# Nanobody substitutions against a DUF3224 domain-containing protein

Target, a DUF3224 domain-containing protein from Terriglobus roseus: MLLFRMTAFLMLALPIHAFSQSVVSASETAKPGFERTAKMHATGTFQVSVKPAEASEIGKAAGLGRMTIDKVWSGGIEGTSKGEMTTSAVGSAMAYVALETMNVKIDGKSGTFVFSHKATMDSTDPKTGVMDIAVLPNTGTGELKGIEGSLQITIDKSGHSYDFTYTLPAK

Starting nanobody (numbered sequentially, not by an antibody scheme): QVQLVESGGGLVQPGGRLRLSCAASGFTFSLIAMQWYRQSPGTERELVAAINILTGTTDYGDSVKGRFTISRDNAKTTVYLEMNSLKPEDTATYYCSAFTPERVYWGRGTQVTVSS

Here is the predicted structure of the unmutated complex.
């Protein structure tokens, strides 16, 4: 195979379709404070370190791996995050799930929340890959209380960039 | 720059042996798994061997089980394929692949020819 064109351009097919729709909260009509803002976008880049870690005894017995996540966020999201990943890789298939705690300022608002991750890939059919990263509902604190949203990541030769689509409760 | 570089291919007689290497470099993430695939002209790419980098667990294609062994050297970020009892049917381009949490990567391949 002559060309070193990375199939990385296929990562444009790593969408979060199902969970983005499922995190949209139903509007409550009883009080004004239950409405949500229009969808907002925070964009930027992050630096990331993903390192192997020792799995639990049950995890090892189940053939699962463990990794840790550290990120530094720049742009519309500023701050840090830390997380843990459980992985499985068998033959041509890989999957992971992760929880990542954000400690950040987004468009001037500070707080914490949790991203949940689900990813699957198969090296024999890369276009079936899934990467869903969404705010775990009700985990926001501070000025980010009530935050909901989903994250799209783009990876190119310059690094990792993101588009975070989110909403907050209306004032 | 992320690279997977295969080496160790060549021409060998039936019953012979070869050792392939795949060196991974330029990754900013730890790898989850690495695999060897092969492809002959006019055929689909087939899984030869896989190793979970995190757990050490291995898998083999039925046609090579018992003859080929995949192994890893995590300090060098390299996997190997020891190929014994080679047959003309093993003639193919052998490709290395790797999973990170975010995508799969492929090498350019190395040719193995078992003379017939």
């Amino acid at each position: 195979m002559l060309l070193f064109r990375m199939t990385a351009f296929l990562m444009l097919a790593l969408p979060i379709h199902a969970f983005s729709q499922s995190v949209v909260s139903a509007s409550e009509t009883a009080k004004p404070g239950f409405e949500r803002t229009a969808k907002m976008h925070a964009t930027g880049t992050f630096q990331v370190s993903v390192k192997p870690a020792e799995a639990s005894e049950i995890g090892k017995a189940a053939g699962l791996g463990r990794m840790t996540i550290d990120k530094v966020w720049s742009g519309g999201i500023e701050g840090t995050s830390k997380g843990e990943m459980t992985t499985s890789a068998v033959g041509s298939a890989m999957a992971y799930v992760a929880l990542e705690t954000m400690n950040v300022k987004i468009d001037g608002k500070s707080g914490t929340f949790v991203f949940s991750h689900k990813a699957t890939m198969d090296s024999t059919d890369p276009k079936t890959g899934v990467m869903d990263i969404a705010v775990l509902p009700n985990t926001g604190t501070g000025e980010l209380k009530g935050i909901e949203g989903s994250l799209q990541i783009t990876i190119d030769k310059s690094g990792h960039s993101y588009d975070f689509t989110y909403t907050l409760p209306a004032k | 720059q992320v690279q997977l570089v295969e080496s160790g291919g060549g021409l060998v007689q039936p019953g012979g042996r070869l050792r392939l290497s795949c060196a991974a470099s330029g990754f900013t993430f730890s790898l989850i798994a690495m695999q060897w695939y092969r492809q002959s002209p006019g055929t689909e790419r087939e899984l030869v061997a896989a190793i979970n980098i995190l757990t050490g667990t291995t898998d083999y294609g039925d046609s090579v089980k018992g003859r080929f062994t995949i192994s890893r050297d995590n300090a060098k970020t390299t996997v190997y394929l020891e190929m014994n009892s080679l047959k003309p049917e093993d003639t193919a381009t052998y490709y290395c692949s790797a999973f990170t949490p975010e995508r799969v990567y492929w090498g350019r391949g190395t040719q193995v020819t078992v003379s017939s």

All structures and outcomes came from comparing computer predictions of the interface, and none was measured.

## A50R

A50R left the nanobody a far weaker predicted binder than the starting design, which remained the reference. Ala50, in CDR2, had rested against target Gly91, and with arginine there the binder could not be placed reliably. A long, charged side chain probably had no room so close to the target's loop.

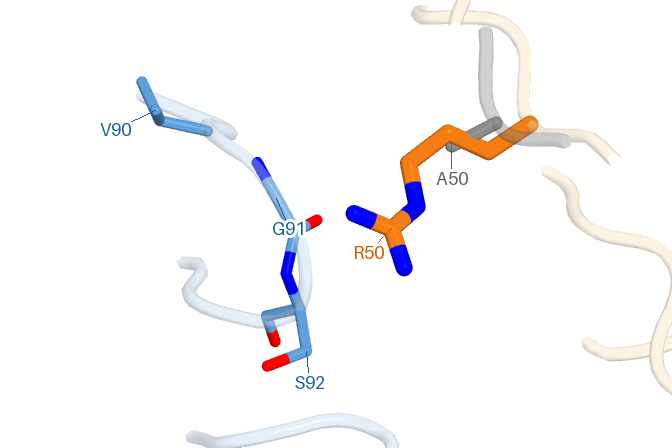
A50R beside target Val90, Gly91 and Ser92, with the old side chain in gray, the new one in orange and the target's residues in blue. Dashes in these pictures mark polar contacts in a single prediction; the description keeps to bonds found in a majority of the models.

## A33M+A50V

A33M+A50V was expected to weaken binding and was dropped. Met33, in CDR1, reached target Ala89, which alanine had only grazed, but Val50 kept little contact with target Gly91. Binder Asn52 and Asp59 lost their hydrogen bonds to the backbone of those two residues, although binder Gln35 gained bonds to target Gly91 and Ser123. The added bulk may have shifted the loop against CDR2.

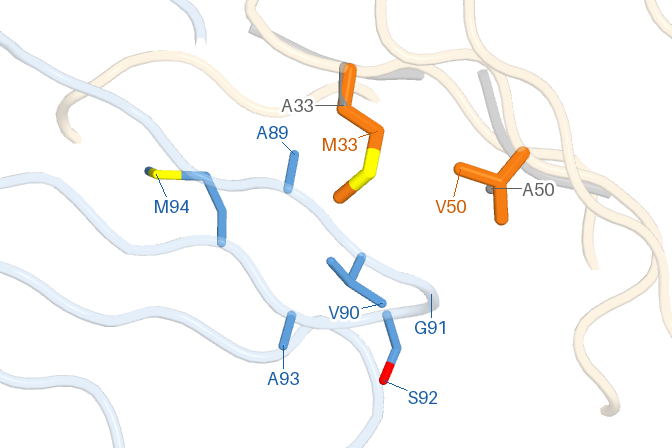
A33M+A50V along the target stretch from Ala89 to Met94.

## F99W+E102S+R103G+V104I

F99W+E102S+R103G+V104I, all in CDR3, was flagged as probably looser than the reference and set aside. Trp99 stayed on target Met94 and Met121 but traded the other contacts of Phe99 for target Ala89 and Ala95. Ser102 lacked glutamate's hydrogen bond to target His160, Gly103 lacked arginine's bond to the backbone of target Ile155, and Ile104 no longer reached target Pro126. Any of these losses could have contributed.

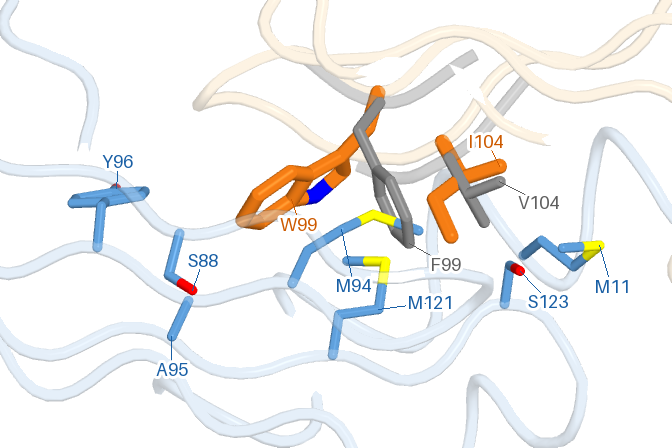
F99W and V104I near target Met94, Ala95, Met121 and Ser123.

## I32L

The modelled interaction between the target and the I32L variant was essentially unaffected, and the reference stayed. At this CDR1 position, both isomers lay against target Met67, Thr87 and Met94. This largely nonpolar patch seemed indifferent to where the side chain branched.

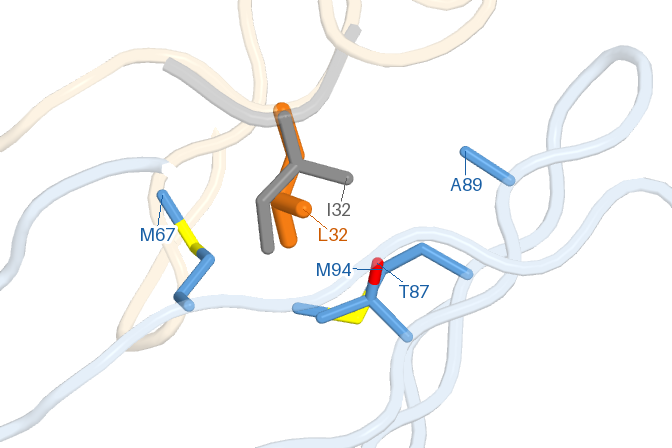
I32L among target Met67, Thr87, Ala89 and Met94.

## F29S+I32L+F99M+E102D

F29S+I32L+F99M+E102D made the nanobody a stronger predicted binder and became the reference. In CDR1, Ser29 kept phenylalanine's contact with target Val50 but gave up Val48 and His160, while Leu32 held the same partners as isoleucine. Met99 still lay on target Met94, Met121, Asp122 and Ser123, without touching Ser92 or Ala93. The shorter Asp102 left target Met131 but preserved the hydrogen bond to His160.

Binder Asn52 also settled against target Ala89. A flexible methionine may have fitted beside the two target methionines better than a rigid ring, but the gain could not be assigned to one substitution.

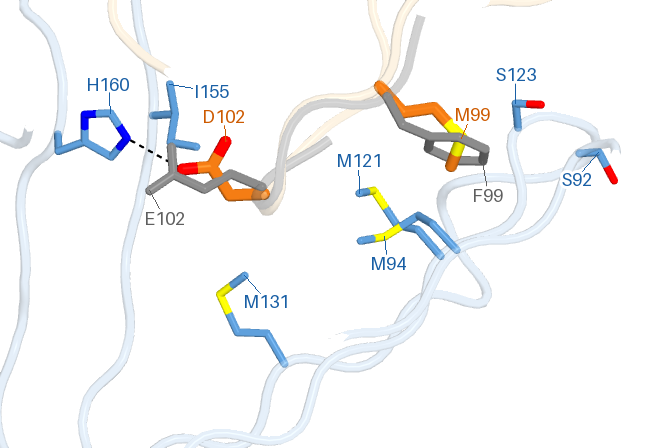
F99M and E102D with target Met94, Met121, Ser123, Ile155 and His160.

## N52D+D102S

N52D+D102S was expected to weaken binding severely and was discarded. Asn52 had hydrogen-bonded to the backbone of target Ala89, and Asp102 to target His160. The variant gave no dependable model of the complex. Aspartate lacks asparagine's hydrogen-bond donor, and serine is short and uncharged, so two polar anchors may have failed together.

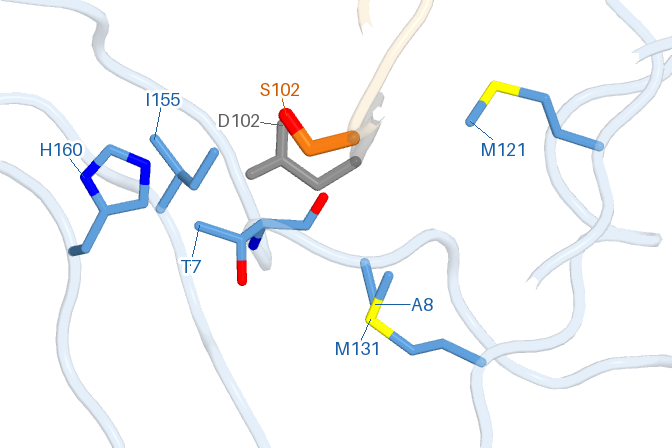
D102S near target Met121, Met131, Ile155 and His160.

## T28I+L54R+D59M+R103L

T28I+L54R+D59M+R103L was flagged as probably far looser than the reference and was not kept. Previously, Thr28 had brushed target Val48 and Val50, Leu54 had covered target Pro52, Gly65 and Met67, Asp59 had bonded to the backbone of target Gly91, and Arg103 had leaned on target Ile155. The new arrangement was too uncertain to read. Placing a charge on a nonpolar patch and removing a hydrogen bond were both plausible causes.

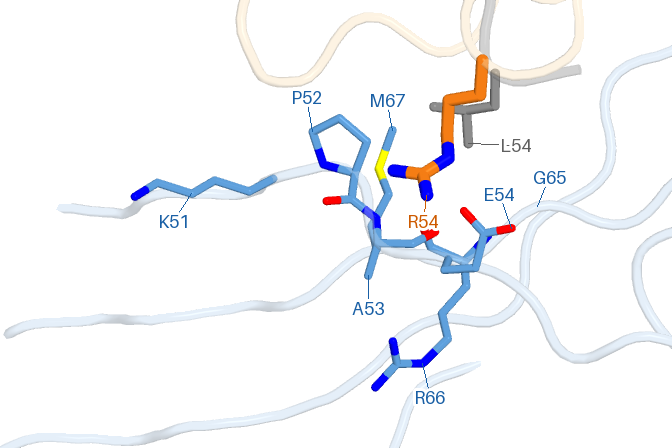
L54R, with the variant laid onto the earlier design's pose, near target Pro52, Gly65, Arg66 and Met67.

## L32I

The predicted interaction between the target and the L32I variant hardly changed, so Leu32 was retained. Isoleucine again met target Met67, Thr87 and Met94, and binder Tyr37 added a hydrogen bond to target Thr124. Since the exchange was neutral in both directions, position 32 probably did not drive the earlier gain.

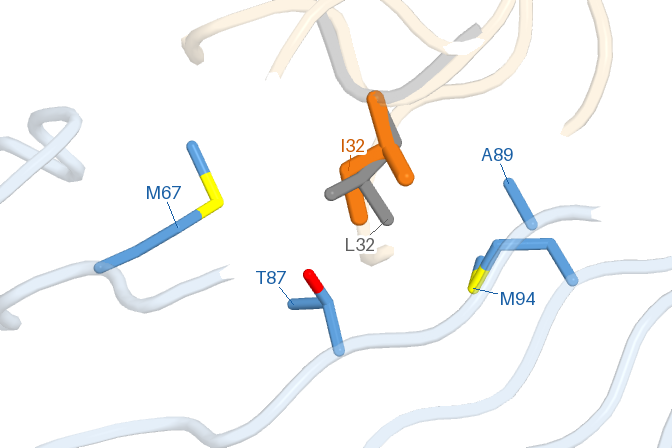
L32I facing target Met67, Thr87, Ala89 and Met94.

## L54H

L54H left the nanobody a weaker predicted binder, and leucine stayed. Histidine at this CDR2 position kept target Pro52 and Met67 but lost Gly65, and binder Asn52 eased away from target Ala89. New contacts elsewhere, including binder Thr55 on target Gly63, did not compensate. A flat, polar ring seemed to suit this hydrophobic surface less well than leucine.

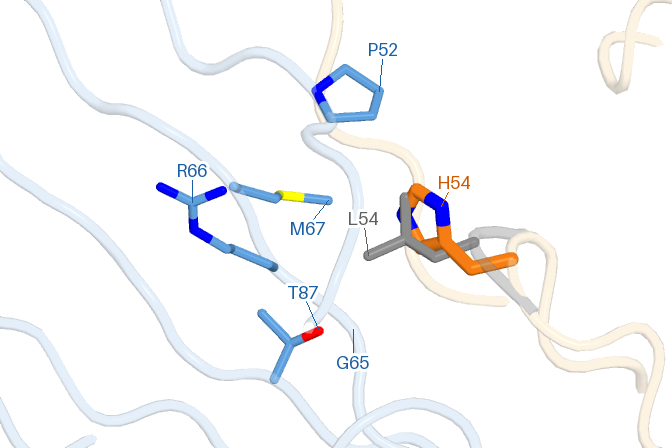
L54H beside target Pro52, Gly65, Met67 and Thr87.

## S30Y+T55S+D102Y+R103I

S30Y+T55S+D102Y+R103I was expected to weaken binding greatly and was dropped. Tyr30 touched target Val50 and Met67 but lacked the hydrogen bonds that Ser30 had made to the Val50 backbone. Tyr102 likewise lay against target His160 without aspartate's bond to it. Ser55 lost threonine's faint contact with target Gly63 and Leu64, and Ile103 came away from target Ile155. Aromatic bulk may have been a poor replacement for hydrogen bonds, though neither tyrosine was tested alone.

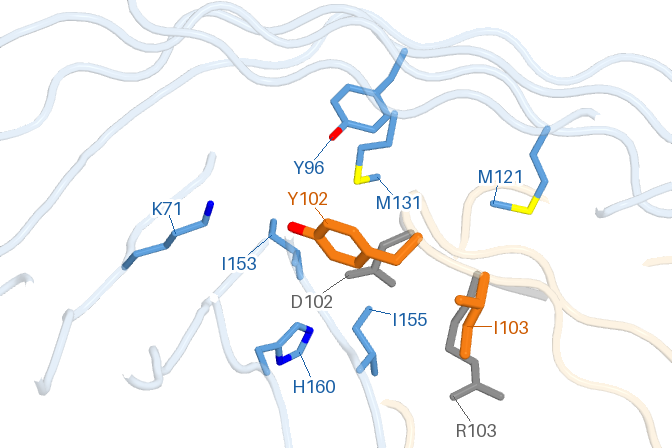
D102Y and R103I near target Met121, Met131, Ile155 and His160.

## L54I+D102T

L54I+D102T was flagged as probably looser than the reference, which stayed in place. Ile54 held target Pro52 and Met67 but, like histidine, missed Gly65. Thr102 touched target Met131 and Ile155 but made no hydrogen bond to His160. Both losses echoed earlier unfavorable variants, and their effects could not be separated.

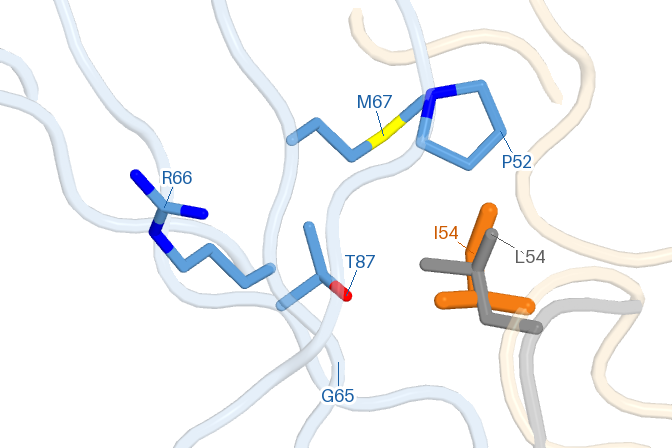
L54I against target Pro52, Gly65, Met67 and Thr87.

## S29K

The modelled interaction between the target and the S29K variant was about as good as before, and serine was kept. Ser29 had rested on target Val50, whereas lysine only skimmed Val50, Lys51, Pro52 and Met67. Binder Tyr37 also lost its close fit against target Ser123. Position 29 was probably exposed enough to tolerate a long, charged side chain.

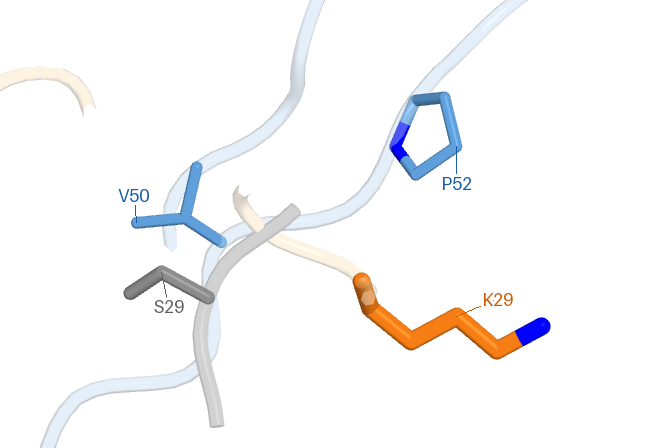
S29K, with the old binder laid onto the new pose, near target Val50 and Pro52.

## L31P

L31P made the nanobody a stronger predicted binder and was carried forward. Leucine and proline both merely grazed target Met67, so direct contact did not explain the gain. Nearby, binder Ser29 gained a hydrogen bond to the backbone of target Val50 as binder Ser30 lost one, and binder Leu32 left target Thr87. Proline restricts the backbone and may have favored a CDR1 shape suited to the target's strand.

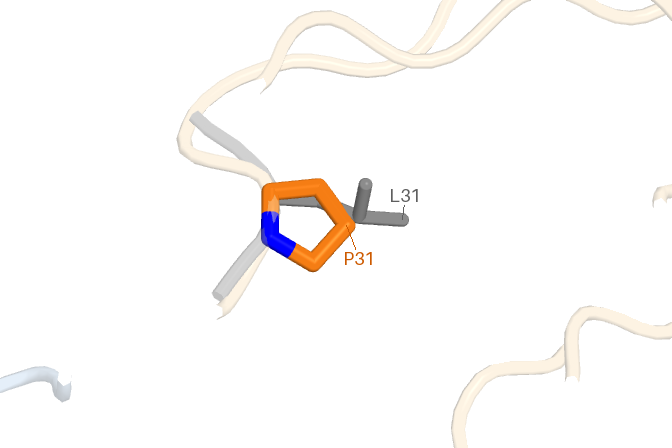
L31P, with no target residue close enough to be drawn.

## L54G+M99F+D102E+R103G

L54G+M99F+D102E+R103G was expected to weaken binding sharply and was discarded. Gly54 gave up all of leucine's contacts with target Pro52, Gly65, Met67 and Thr87. Phe99 added target Ser92, Glu102 kept the bond to target His160, and Gly103 remained marginal, as arginine had been. Binder Ala50 and Asn52 also lost their holds on target Gly91 and Ala89, respectively. Removing the leucine was a likely cause, though the other substitutions may have added to it.

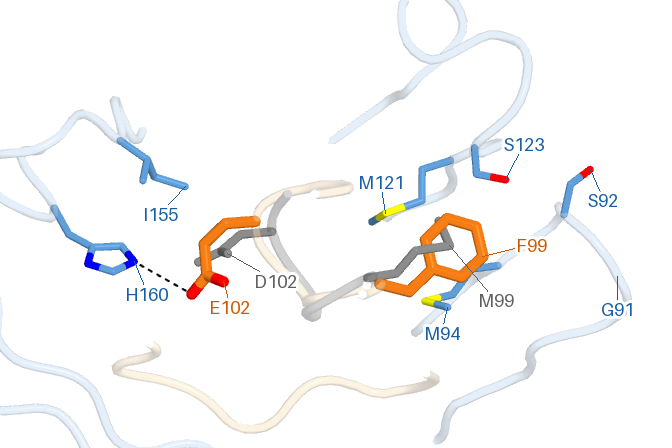
M99F and D102E with target Ser92, Met94, Met121, Ile155 and His160.

## I53L+R103Y

I53L+R103Y was flagged as probably tighter than the reference and replaced it. Tyr103 lay against target Ile155, which arginine had only brushed, and binder Ser29 gained a hydrogen bond to the backbone of target Val48. Position 53, in CDR2, had no lasting target contact before or after. An aromatic ring on a hydrophobic side chain was the more direct explanation, but an indirect effect of Leu53 could not be excluded.

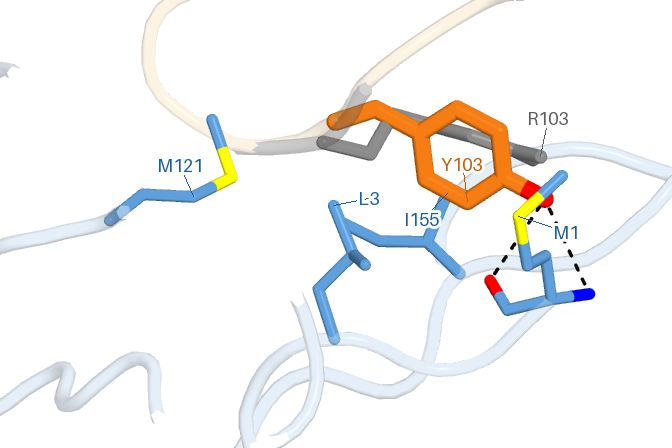
R103Y near target Met1, Leu3, Met121 and Ile155.

## M99F+Y103R

The predicted interaction between the target and the M99F+Y103R variant suffered badly, so neither reversion was kept. Phe99 spread back onto target Ser92 and Ala93, while Arg103 lost tyrosine's contact with target Ile155. Binder Ser29 and Tyr37 also lost hydrogen bonds to the target backbone, although binder Ser30 and Pro101 gained bonds. The result supported Met99 and Tyr103 as a pair without showing which mattered more.

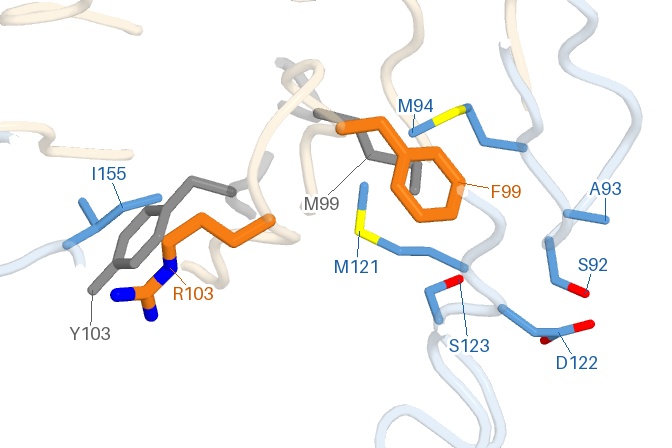
M99F+Y103R with target Ser92, Ala93, Met94, Met121 and Ile155.

## V104H

V104H left the nanobody a weaker predicted binder and was dropped. Val104, in CDR3, had touched target Met121, Ser123 and Pro126. Histidine lost Pro126, and binder Tyr37 lost its hydrogen bond to the backbone of target Thr124. Isoleucine had also missed Pro126 earlier, suggesting that valine's compact size mattered here.

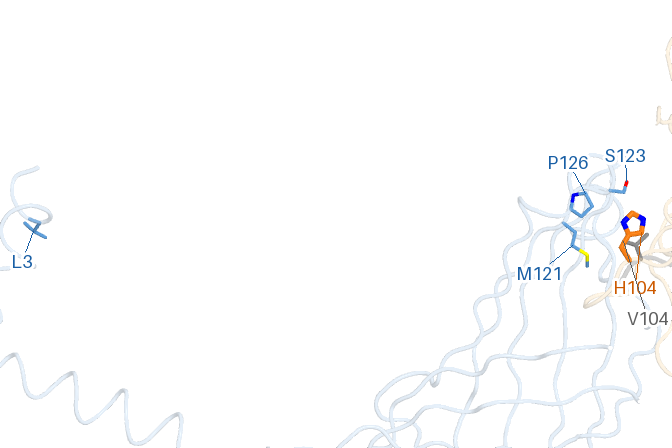
V104H beside target Met121, Ser123 and Pro126.

## L54P

L54P was expected to weaken binding, and the reference stood. Where leucine had covered target Pro52, Gly65, Met67 and Thr87, proline only skimmed Gly65 and Thr87. Binder Ser30 also left target Pro52, and binder Tyr37 lost its bond to the backbone of target Thr124. Proline was probably too short to span the patch and may have distorted CDR2.

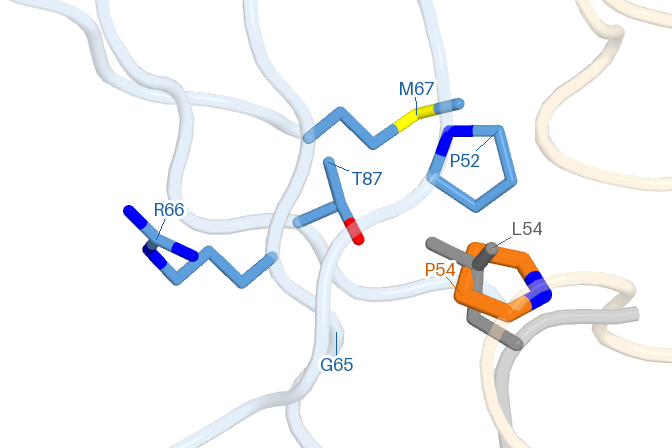
L54P near target Pro52, Gly65, Met67 and Thr87.

## F29S+L31P+I32L+I53L+F99M+E102D+R103Y

The best design was the reference established by I53L+R103Y. It carried these seven substitutions, had a confidently modelled interface and was predicted to bind far better than the starting nanobody.

Final sequence: QVQLVESGGGLVQPGGRLRLSCAASGFTSSPLAMQWYRQSPGTERELVAAINLLTGTTDYGDSVKGRFTISRDNAKTTVYLEMNSLKPEDTATYYCSAMTPDYVYWGRGTQVTVSS

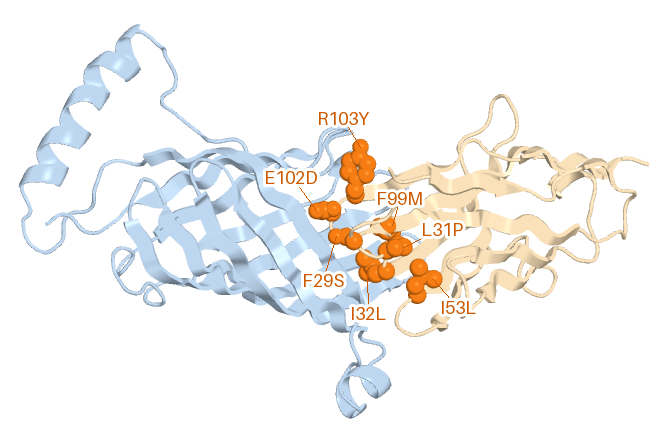
The whole final complex, with the target in pale blue, the binder in pale orange and the side chains that differ from the start as orange spheres.

## What the target wanted from a binder

The predictions favored nonpolar contacts of particular shapes. The clearest case was binder Leu54 on target Pro52, Gly65, Met67 and Thr87, where every replacement, alone or combined, fared worse. Compact Val104 suited the surface around target Pro126, and either leucine or isoleucine served at binder position 32. Flexible Met99 against target Met94 and Met121, and aromatic Tyr103 on target Ile155, were also favored, though only tested alongside other substitutions.

They also favored short polar side chains as anchors. Binder Ser29 and Ser30 bonded to the target strand at Val48 and Val50, apparently helped by binder Pro31, although position 29 tolerated lysine. Binder Gln35, Asn52 and Asp59 held the target backbone at Ala89 and Gly91, with small Ala50 of the binder alongside, and framework Tyr37 bonded to target Ser123 and Thr124. At binder position 102, only aspartate and glutamate among the residues tried kept the hydrogen bond to target His160.

The predictions argued against bulk at binder position 50, replacing Leu54 and histidine at 104. With less certainty, since the substitutions came in groups, they also disfavored aromatic rings at 30 and 99 and the loss of the acidic side chain at 102.